The target is a 2'-5' RNA ligase family protein. The site is a stretch of its β-sheet, together with the neighbouring helices and loops.

Target sequence: MRTVELLLDAAAELAVREAWRRLADAGLPSLARHRSPANSPHVTLATCAELTAPIRWELAEVAAALPLPVRCAGVVHFERPASVLAWALDRDRALAGLQRRVWQAVASDSPPGSLNPLHEPDRWVPHITLGRTRRAGVFAGRRVVELLPAPPPSVRLTTLRSYDTGTGSVEVLGPWP

Starting minibinder, 63 residues: MLTPEERADGREAMKNPRVRAYAKELRRRARPGAMVVIFMNIDGKFLRKRVLADMTDADLEPD

The two are predicted to dock like this:
């Protein structure tokens, strides 16, 4: 399984890692606990089983629009079926267009049932995950809000990559000089 | 069932047109049965609004 993801500018990455650290220090689920060297703050655009060479070429062209500044919409907490705490991003025209092109490229060569329906452009909610758990209600308390740093007003999305969830390997898709 | 605090937070949050527009966007994209909670900082206060796919427009307007 591969995810196609956007990485953040260095300042935004440091801010996310601080939020990860605060969650971990408070005994809450945090992405800081993932020990992979490829563990980086990111925005997931789509998932697929495999990237073919034609899809990689299309994604490299999509990546030419980076870096992309986006505004933060605030803190969101998704419940049911899983609990996910995240910084949400405004889904403006440029970001929505970029995600649609990624999704369309991935979907063009994927069986219809193999895609995550939450990544369909009409359902996609852009976010940077801070913590995730199968346990219900873990992020529901006011304490979570009080613990987190304020999200930055905006972030820059800088790098398109794929991440293999089975092997932990990464591939940078662009932008290339 | 919402607590009195959560109802008050939600009413205050819905006075902000940007938050209201974002809540309507999240409702449109929410999975059936899923819940999204928006946390926001308005004038130094952290407010909460719960959003579900089956909410009506009235649920997302200020009282």
């Amino acid at each position: 399984m591969r995810t196609v993801e956007l990485l953040l500018d260095a300042a935004a990455e440091l801010a996310v890692r601080e939020a990860w650290r605060r969650l971990a220090d408070a005994g809450l689920p945090s992405l800081a606990r993932h020990r992979s060297p490829a563990n980086s703050p990111h925005v997931t655009l789509a998932t697929c089983a495999e990237l073919t060479a034609p899809i990689r070429w299309e994604l490299a062209e999509v990546a030419a629009a980076l870096p992309l500044p986006v505004r933060c919409a605030g803190v969101v907490h998704f419940e049911r079926p899983a609990s996910v705490l995240a910084w949400a991003l405004d889904r403006d025209r440029a970001l929505a267009g970029l995600q649609r092109r990624v999704w369309q490229a991935v979907a063009s060569d994927s069986p219809p049932g193999s895609l995550n329906p939450l990544h369909e452009p009409d359902r996609w909610v852009p976010h940077i995950t801070l913590g995730r758990t199968r346990r219900a209600g873990v992020f529901a308390g006011r304490r979570v809000v009080e613990l987190l740093p304020a999200p930055p007003p905006s972030v820059r999305l800088t790098t398109l990559r794929s991440y293999d969830t089975g092997t932990g390997s990464v591939e940078v898709l662009g932008p290339w000089p | 069932m919402l607590t009195p605090e959560e109802r008050a937070d939600g009413r205050e949050a819905m006075k902000n047109p940007r938050v209201r527009a974002y809540a309507k966007e999240l409702r449109r994209r929410a999975r059936p049965g899923a819940m999204v909670v928006i946390f926001m900082n308005i004038d130094g206060k952290f407010l909460r609004k719960r959003v579900l796919a089956d909410m009506t427009d009235a649920d997302l307007e200020p009282d």

All structures and binding outcomes here come from computation, not measurement. Each variant is made from, and compared with, the incumbent, meaning the best design so far.

## Variant 1: position 37

What is the expected outcome of leucine in place of the binder's Val37? Probably much weaker binding. Val37, in the first strand, pairs its backbone with target His77 and rests against that residue. The variant has no reliable modelled pose, but a longer side chain may crowd this pairing. The starting design remains the incumbent.

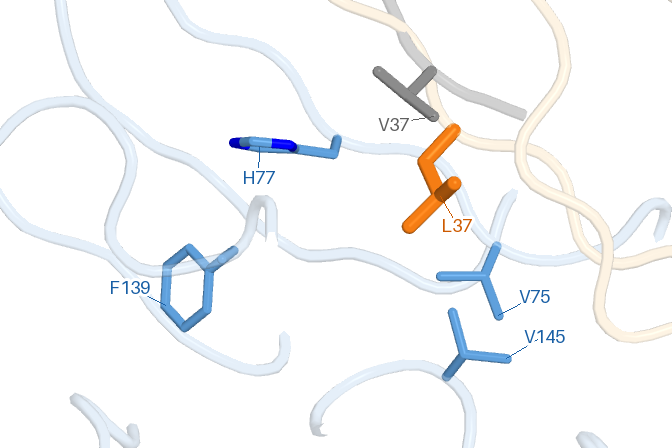
Leucine in place of Val37 near target Val75, His77 and Val145, with the old side chain gray, the new one orange and target residues blue. The close-ups each come from a single predicted structure, whose polar contacts are dashed; some don't hold up in repeat predictions, and the text doesn't count them.

## Variant 2: positions 29 and 46

Are methionine in place of Arg29 and valine in place of Phe46 good or bad news? Bad news: predicted binding suffers. Arg29, in the binder's second helix, hydrogen-bonds to the backbone of target Asp122, which methionine's side chain cannot do. Phe46, in the second strand, touches target Val145. Either mutation could be responsible.

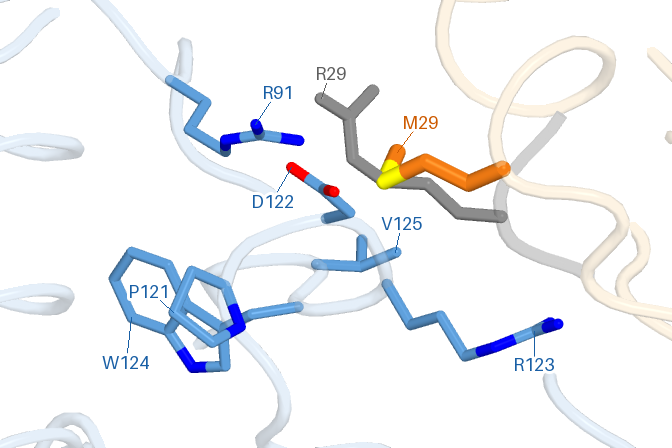
Methionine in place of Arg29, with target Arg91, Asp122 and Arg123.

## Variant 3: positions 29, 36 and 37

What do glutamine in place of Arg29, threonine in place of Val36 and histidine in place of Val37 do to affinity? They are predicted to lower it. Binder Val36 lies against target Val76 and Phe78, a nonpolar patch that may disfavor a hydroxyl, though the three effects cannot be separated.

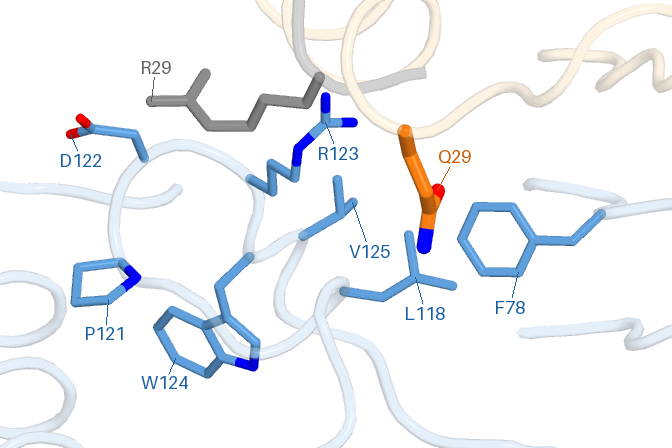
Glutamine in place of Arg29, with target Asp122, Arg123 and Val125.

## Variant 4: position 29

Does aspartate in place of Arg29 make the binder stick better? No, modelled binding is far worse. Arginine lies along target Arg91, Asp122, Arg123 and Val125, despite sharing Arg91's positive charge. No dependable pose emerges for aspartate, but the result suggests that reach and hydrogen bonding outweigh charge matching here.

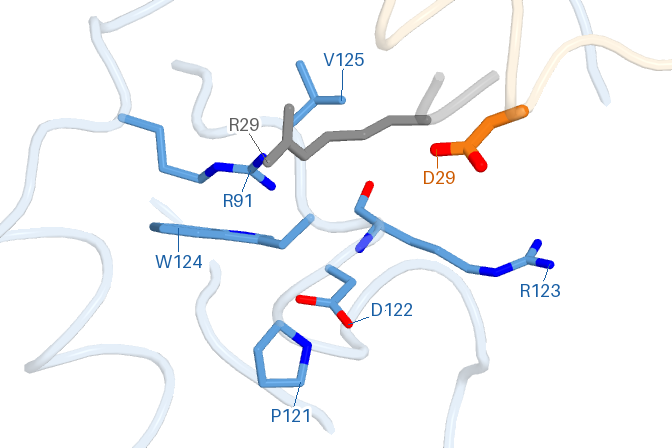
Aspartate in place of Arg29, with target Arg91, Asp122 and Val125.

## Variant 5: positions 29 and 31

How does binding fare with glycine in place of Arg29 and leucine in place of Arg31? It is predicted to be severely impaired. Glycine removes the side chain at 29 and may loosen the helix. Arg31, in the following loop, touches target Leu118, and its replacement's share is unknown.

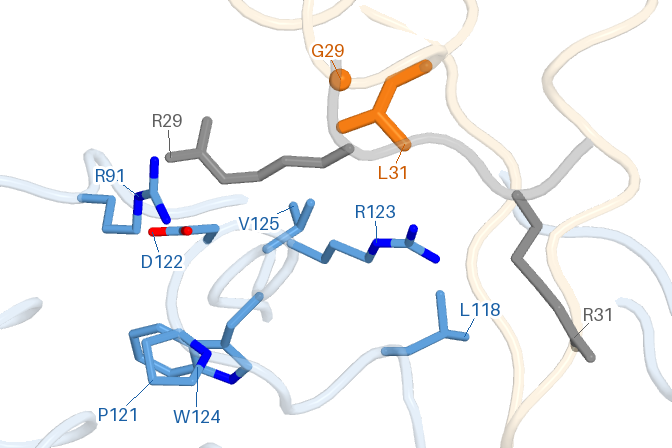
Glycine in place of Arg29 and leucine in place of Arg31, with target Leu118 and Arg123.

## Variant 6: positions 22, 29 and 39

What is expected of methionine in place of Tyr22, tyrosine in place of Arg29 and histidine in place of Phe39? Probably greatly diminished binding. In the incumbent, Tyr22 on the second helix meets target Ala73, while Phe39 on the first strand meets target Val75, His77 and Val145. Disturbing this packing may compound the loss of Arg29.

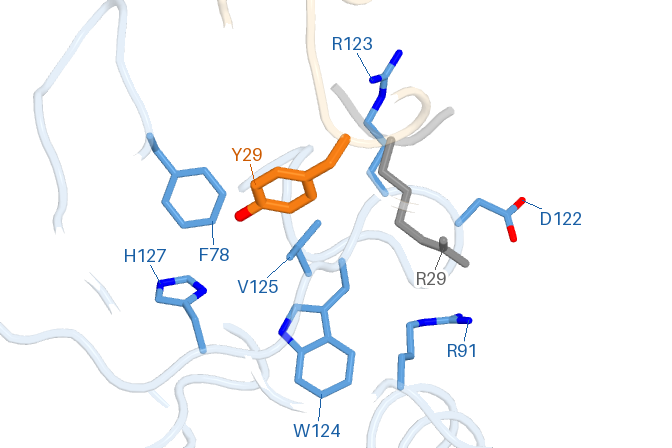
Tyrosine in place of Arg29, overlaid on the incumbent's pose, with target Arg91 and Arg123.

## Variant 7: positions 18, 25 and 35

Are tyrosine in place of Arg18, valine in place of Glu25 and valine in place of Met35 good or bad news? Bad news: computed binding falls. Binder Arg18 sits near the like-charged target Arg71, Glu25 grazes target Arg91, and Met35 pairs its backbone with target Glu79. These contacts do not single out a cause.

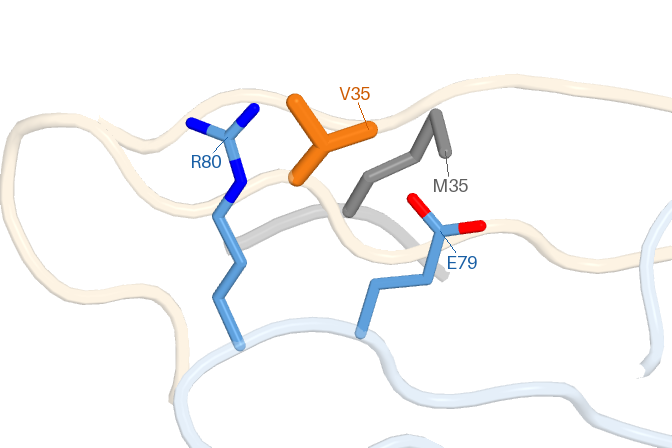
Valine in place of Met35, with target Glu79 and Arg80.

## Variant 8: positions 18 and 29

What do alanine in place of Arg18 and tyrosine in place of Arg29 do to affinity? They sharply lower it in the prediction. Any relief of repulsion from target Arg71 appears insufficient. A rigid ring may be a poor substitute for flexible arginine, although tyrosine is not tested alone.

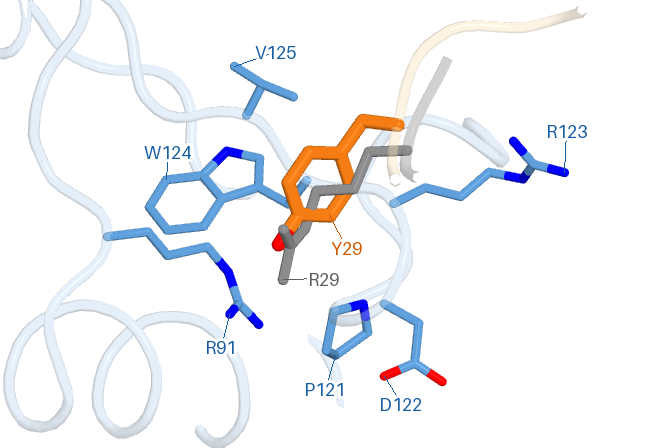
Tyrosine in place of Arg29, overlaid on the incumbent's pose, with target Asp122 and Val125.

## Variant 9: position 38

Does glutamate in place of Ile38 strengthen binding? No, predicted binding is much weaker. Ile38 only brushes target Val75, so direct contacts explain little. It may instead support the binder's own fold, with a charge here unsettling the first strand.

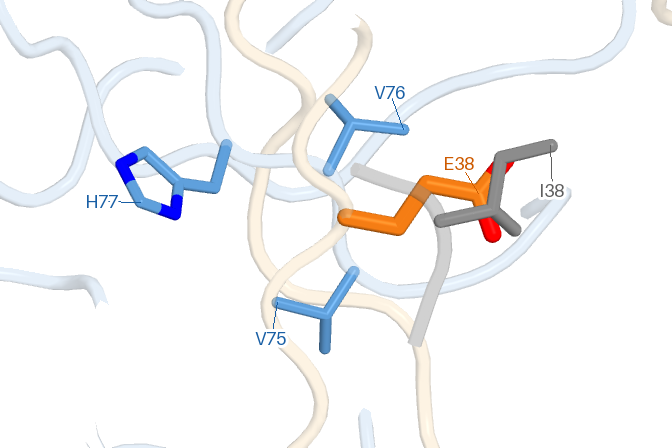
Glutamate in place of Ile38, overlaid on the incumbent's pose, with target Val75, Val76 and His77.

## Variant 10: positions 29 and 37

How does binding fare with aspartate in place of Arg29 and tryptophan in place of Val37? Modelled binding is heavily impaired. The aspartate is already very costly alone, and a bulky ring at the position facing target His77 offers no rescue.

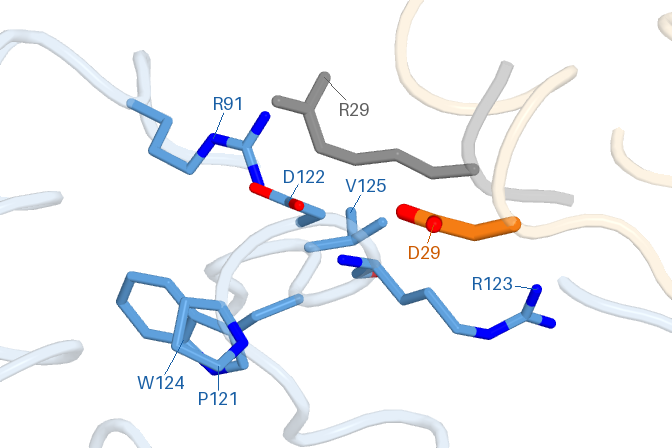
Aspartate in place of Arg29, with target Arg91, Arg123 and Val125.

## Variant 11: positions 38 and 39

What is expected of glutamate in place of Ile38 and tyrosine in place of Phe39? Probably far weaker binding. The glutamate alone is enough for a large drop, so this pair says little about adding a hydroxyl to the ring beside target Val75.

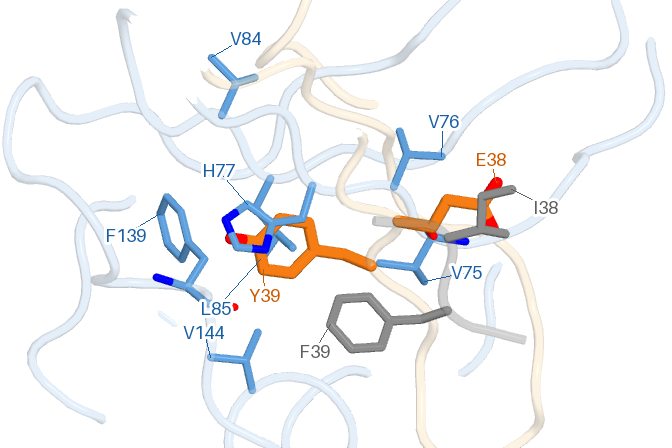
Glutamate in place of Ile38 and tyrosine in place of Phe39, overlaid on the incumbent's pose, with target Val75 and His77.

## Variant 12: position 33

Is alanine in place of Gly33 good or bad news? Bad news: predicted binding declines. This loop residue hardly reaches target Arg80, so contacts give no clear reason. Glycine may permit a backbone turn that other residues adopt less easily.

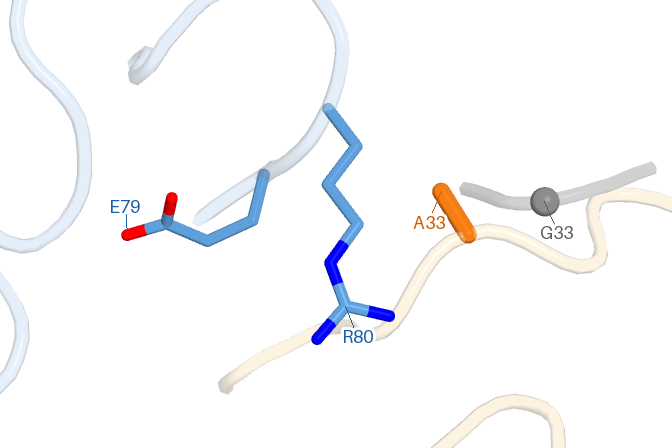
Alanine in place of Gly33, overlaid on the incumbent's pose, with target Glu79 and Arg80.

## Variant 13: position 33

What does glutamate in place of Gly33 do to affinity? It lowers computed affinity, even though its charge complements target Arg80. As with alanine, the loop's shape may be the issue. None of the variants so far yields a trustworthy pose, and the starting design is still the incumbent.

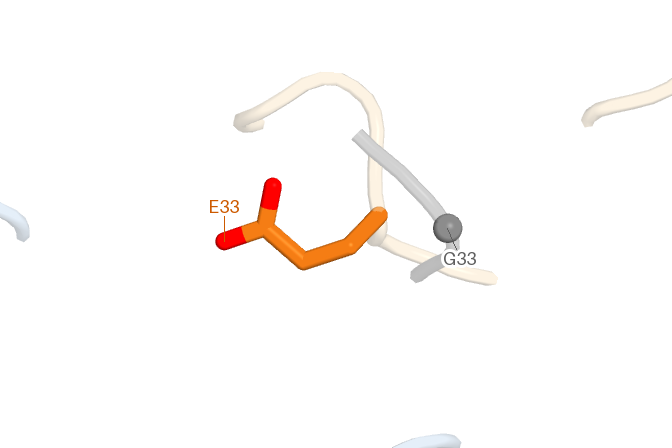
Glutamate in place of Gly33, overlaid on the incumbent's pose, with no target residue near enough to draw.

## Variant 14: positions 35, 37 and 39

Do serine in place of Met35, serine in place of Val37 and tyrosine in place of Phe39 make the binder stick better? Yes, predicted binding improves greatly. All three keep their backbone pairing, with target Glu79, His77 and Val75 respectively. Ser35 adds a hydrogen bond to Glu79. Positions 37 and 39 no longer press on His77, while Tyr39 still lies against target Val75 and Val145.

Elsewhere, binder Arg50 gains a salt bridge to target Glu79, and binder Phe46 meets target Arg142, which loses its salt bridge to binder Glu5. Small hydroxyl side chains plausibly suit this polar stretch of the target, but no single mutation can take the credit. This variant becomes the incumbent.

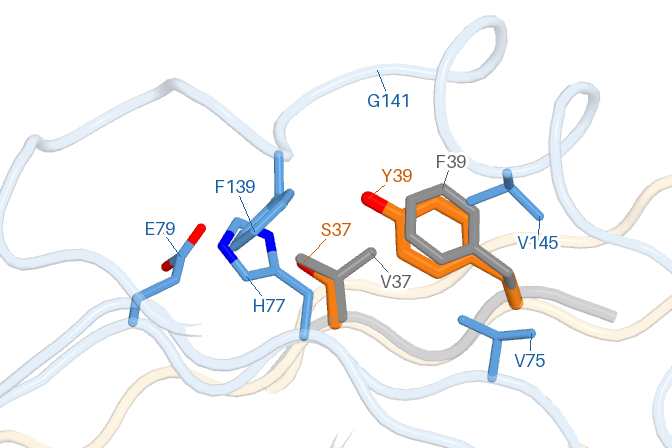
Tyrosine in place of Phe39 and serine in place of Val37, with target Val75, His77 and Val145.

## Variant 15: position 31

How does binding fare with proline in place of Arg31? It is predicted to improve. In the incumbent, Arg31 touches target Pro117, Leu118 and Arg123, bringing two positive charges together. Proline keeps only the Leu118 contact. It likely helps by removing repulsion, and perhaps by stiffening the loop. The mutation is carried forward.

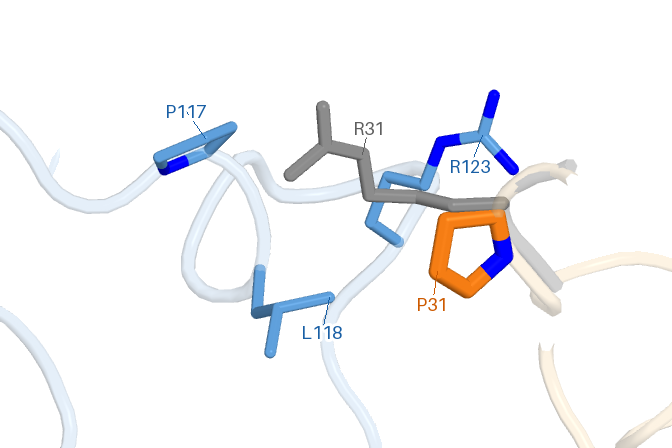
Proline in place of Arg31, with target Pro117, Leu118 and Arg123.

## Variant 16: positions 37 and 46

What is expected of threonine in place of Ser37 and leucine in place of Phe46? Probably improved binding. Thr37 keeps the backbone pairing with target His77, and its branched shape generally favors strands. Leu46 stays against target Val145 and trades packing against target Arg142 for a hydrogen bond from its own backbone.

Binder Tyr39 now touches Arg142 and hydrogen-bonds to the backbone of target Gly141, while binder Arg18 loses a hydrogen bond to the backbone of target Cys72. Either mutation may drive the gain, and both enter the incumbent.

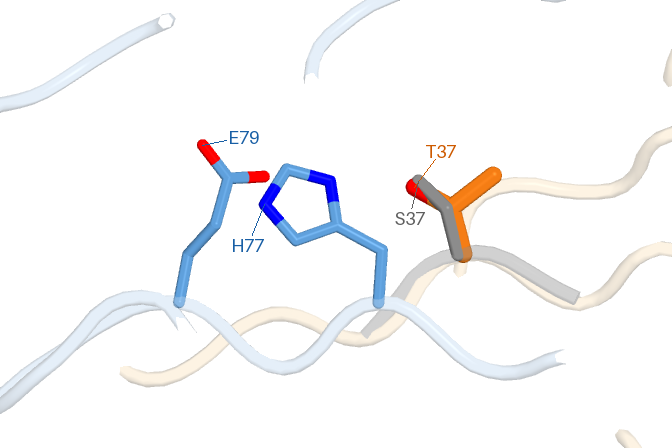
Threonine in place of Ser37, with target His77 and Glu79.

## Variant 17: position 46

Is glutamate in place of Leu46 good or bad news? Neither: predicted binding stays about level. The backbone hydrogen bond to target Arg142 survives, contact with target Val145 goes, and binder Met40 newly meets target Ala73. Side-chain packing at 46 therefore seems dispensable or readily offset. The incumbent keeps leucine.

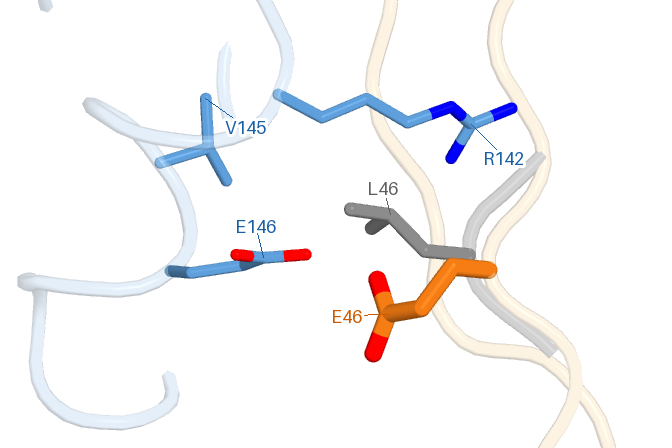
Glutamate in place of Leu46, with target Arg142, Val145 and Glu146.

## Variant 18: positions 29 and 35

What do aspartate in place of Arg29 and arginine in place of Ser35 do to affinity? They lower predicted affinity steeply. Asp29 forms a salt bridge with target Arg91, as does binder Glu25, though binder Arg28 now brings a like charge nearby. Position 29 loses its hydrogen bonds to target Asp122 and Arg123 and its contact with Val125.

Arg35 keeps the backbone pairing with target Glu79, but lacks serine's extra hydrogen bond and approaches the positive target Arg80. The new salt bridges apparently cannot repay these costs, and the incumbent stays.

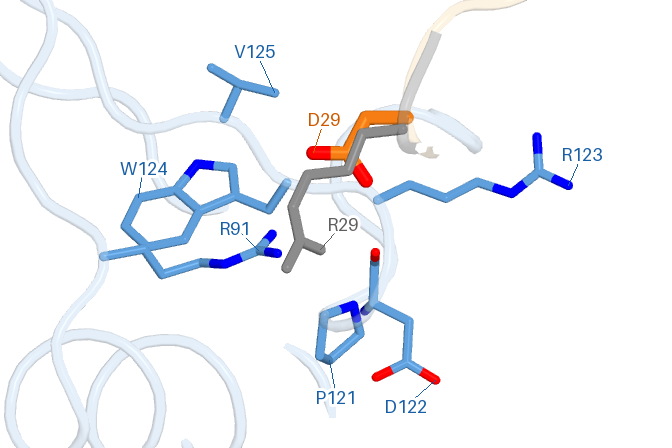
Aspartate in place of Arg29, with target Arg91, Asp122 and Arg123.

## What this target wants

The best design is variant 16, predicted to bind far better than the start. It carries the new residues Pro31, Ser35, Thr37, Tyr39 and Leu46.

Final sequence: MLTPEERADGREAMKNPRVRAYAKELRRRAPPGASVTIYMNIDGKLLRKRVLADMTDADLEPD

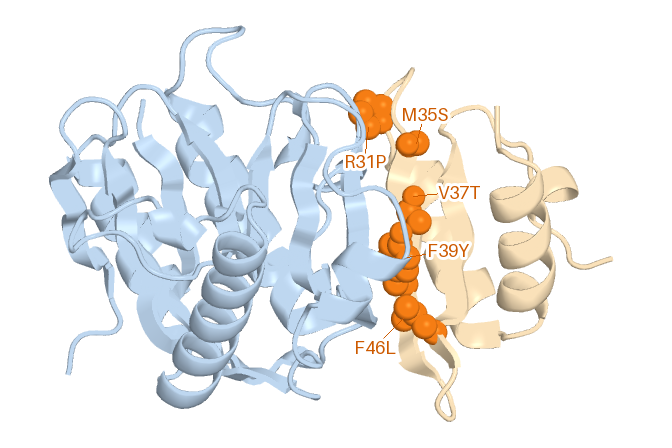
The whole final complex, with the target pale blue, the binder pale orange and side chains that differ from the start as orange spheres.

The predictions favor a binder strand whose positions 35, 37 and 39 pair with the backbone of target Glu79, His77 and Val75. The preferred combination has small hydroxyl side chains at 35 and 37 and tyrosine at 39. Binder Val36, Tyr22 and Leu26 cover nonpolar target residues, while Arg50 and Asp9 form salt bridges with target Glu79 and Arg142 respectively.

They also favor arginine at binder position 29, reaching the backbone of target Asp122, followed by proline at 31 against target Leu118, glycine at 33 and isoleucine at 38. Position 46 accepts leucine or glutamate.

The predictions argue against extra bulk at 37, a negative charge at 38, a side chain at 33, and giving up Arg29 merely to complement a nearby charge.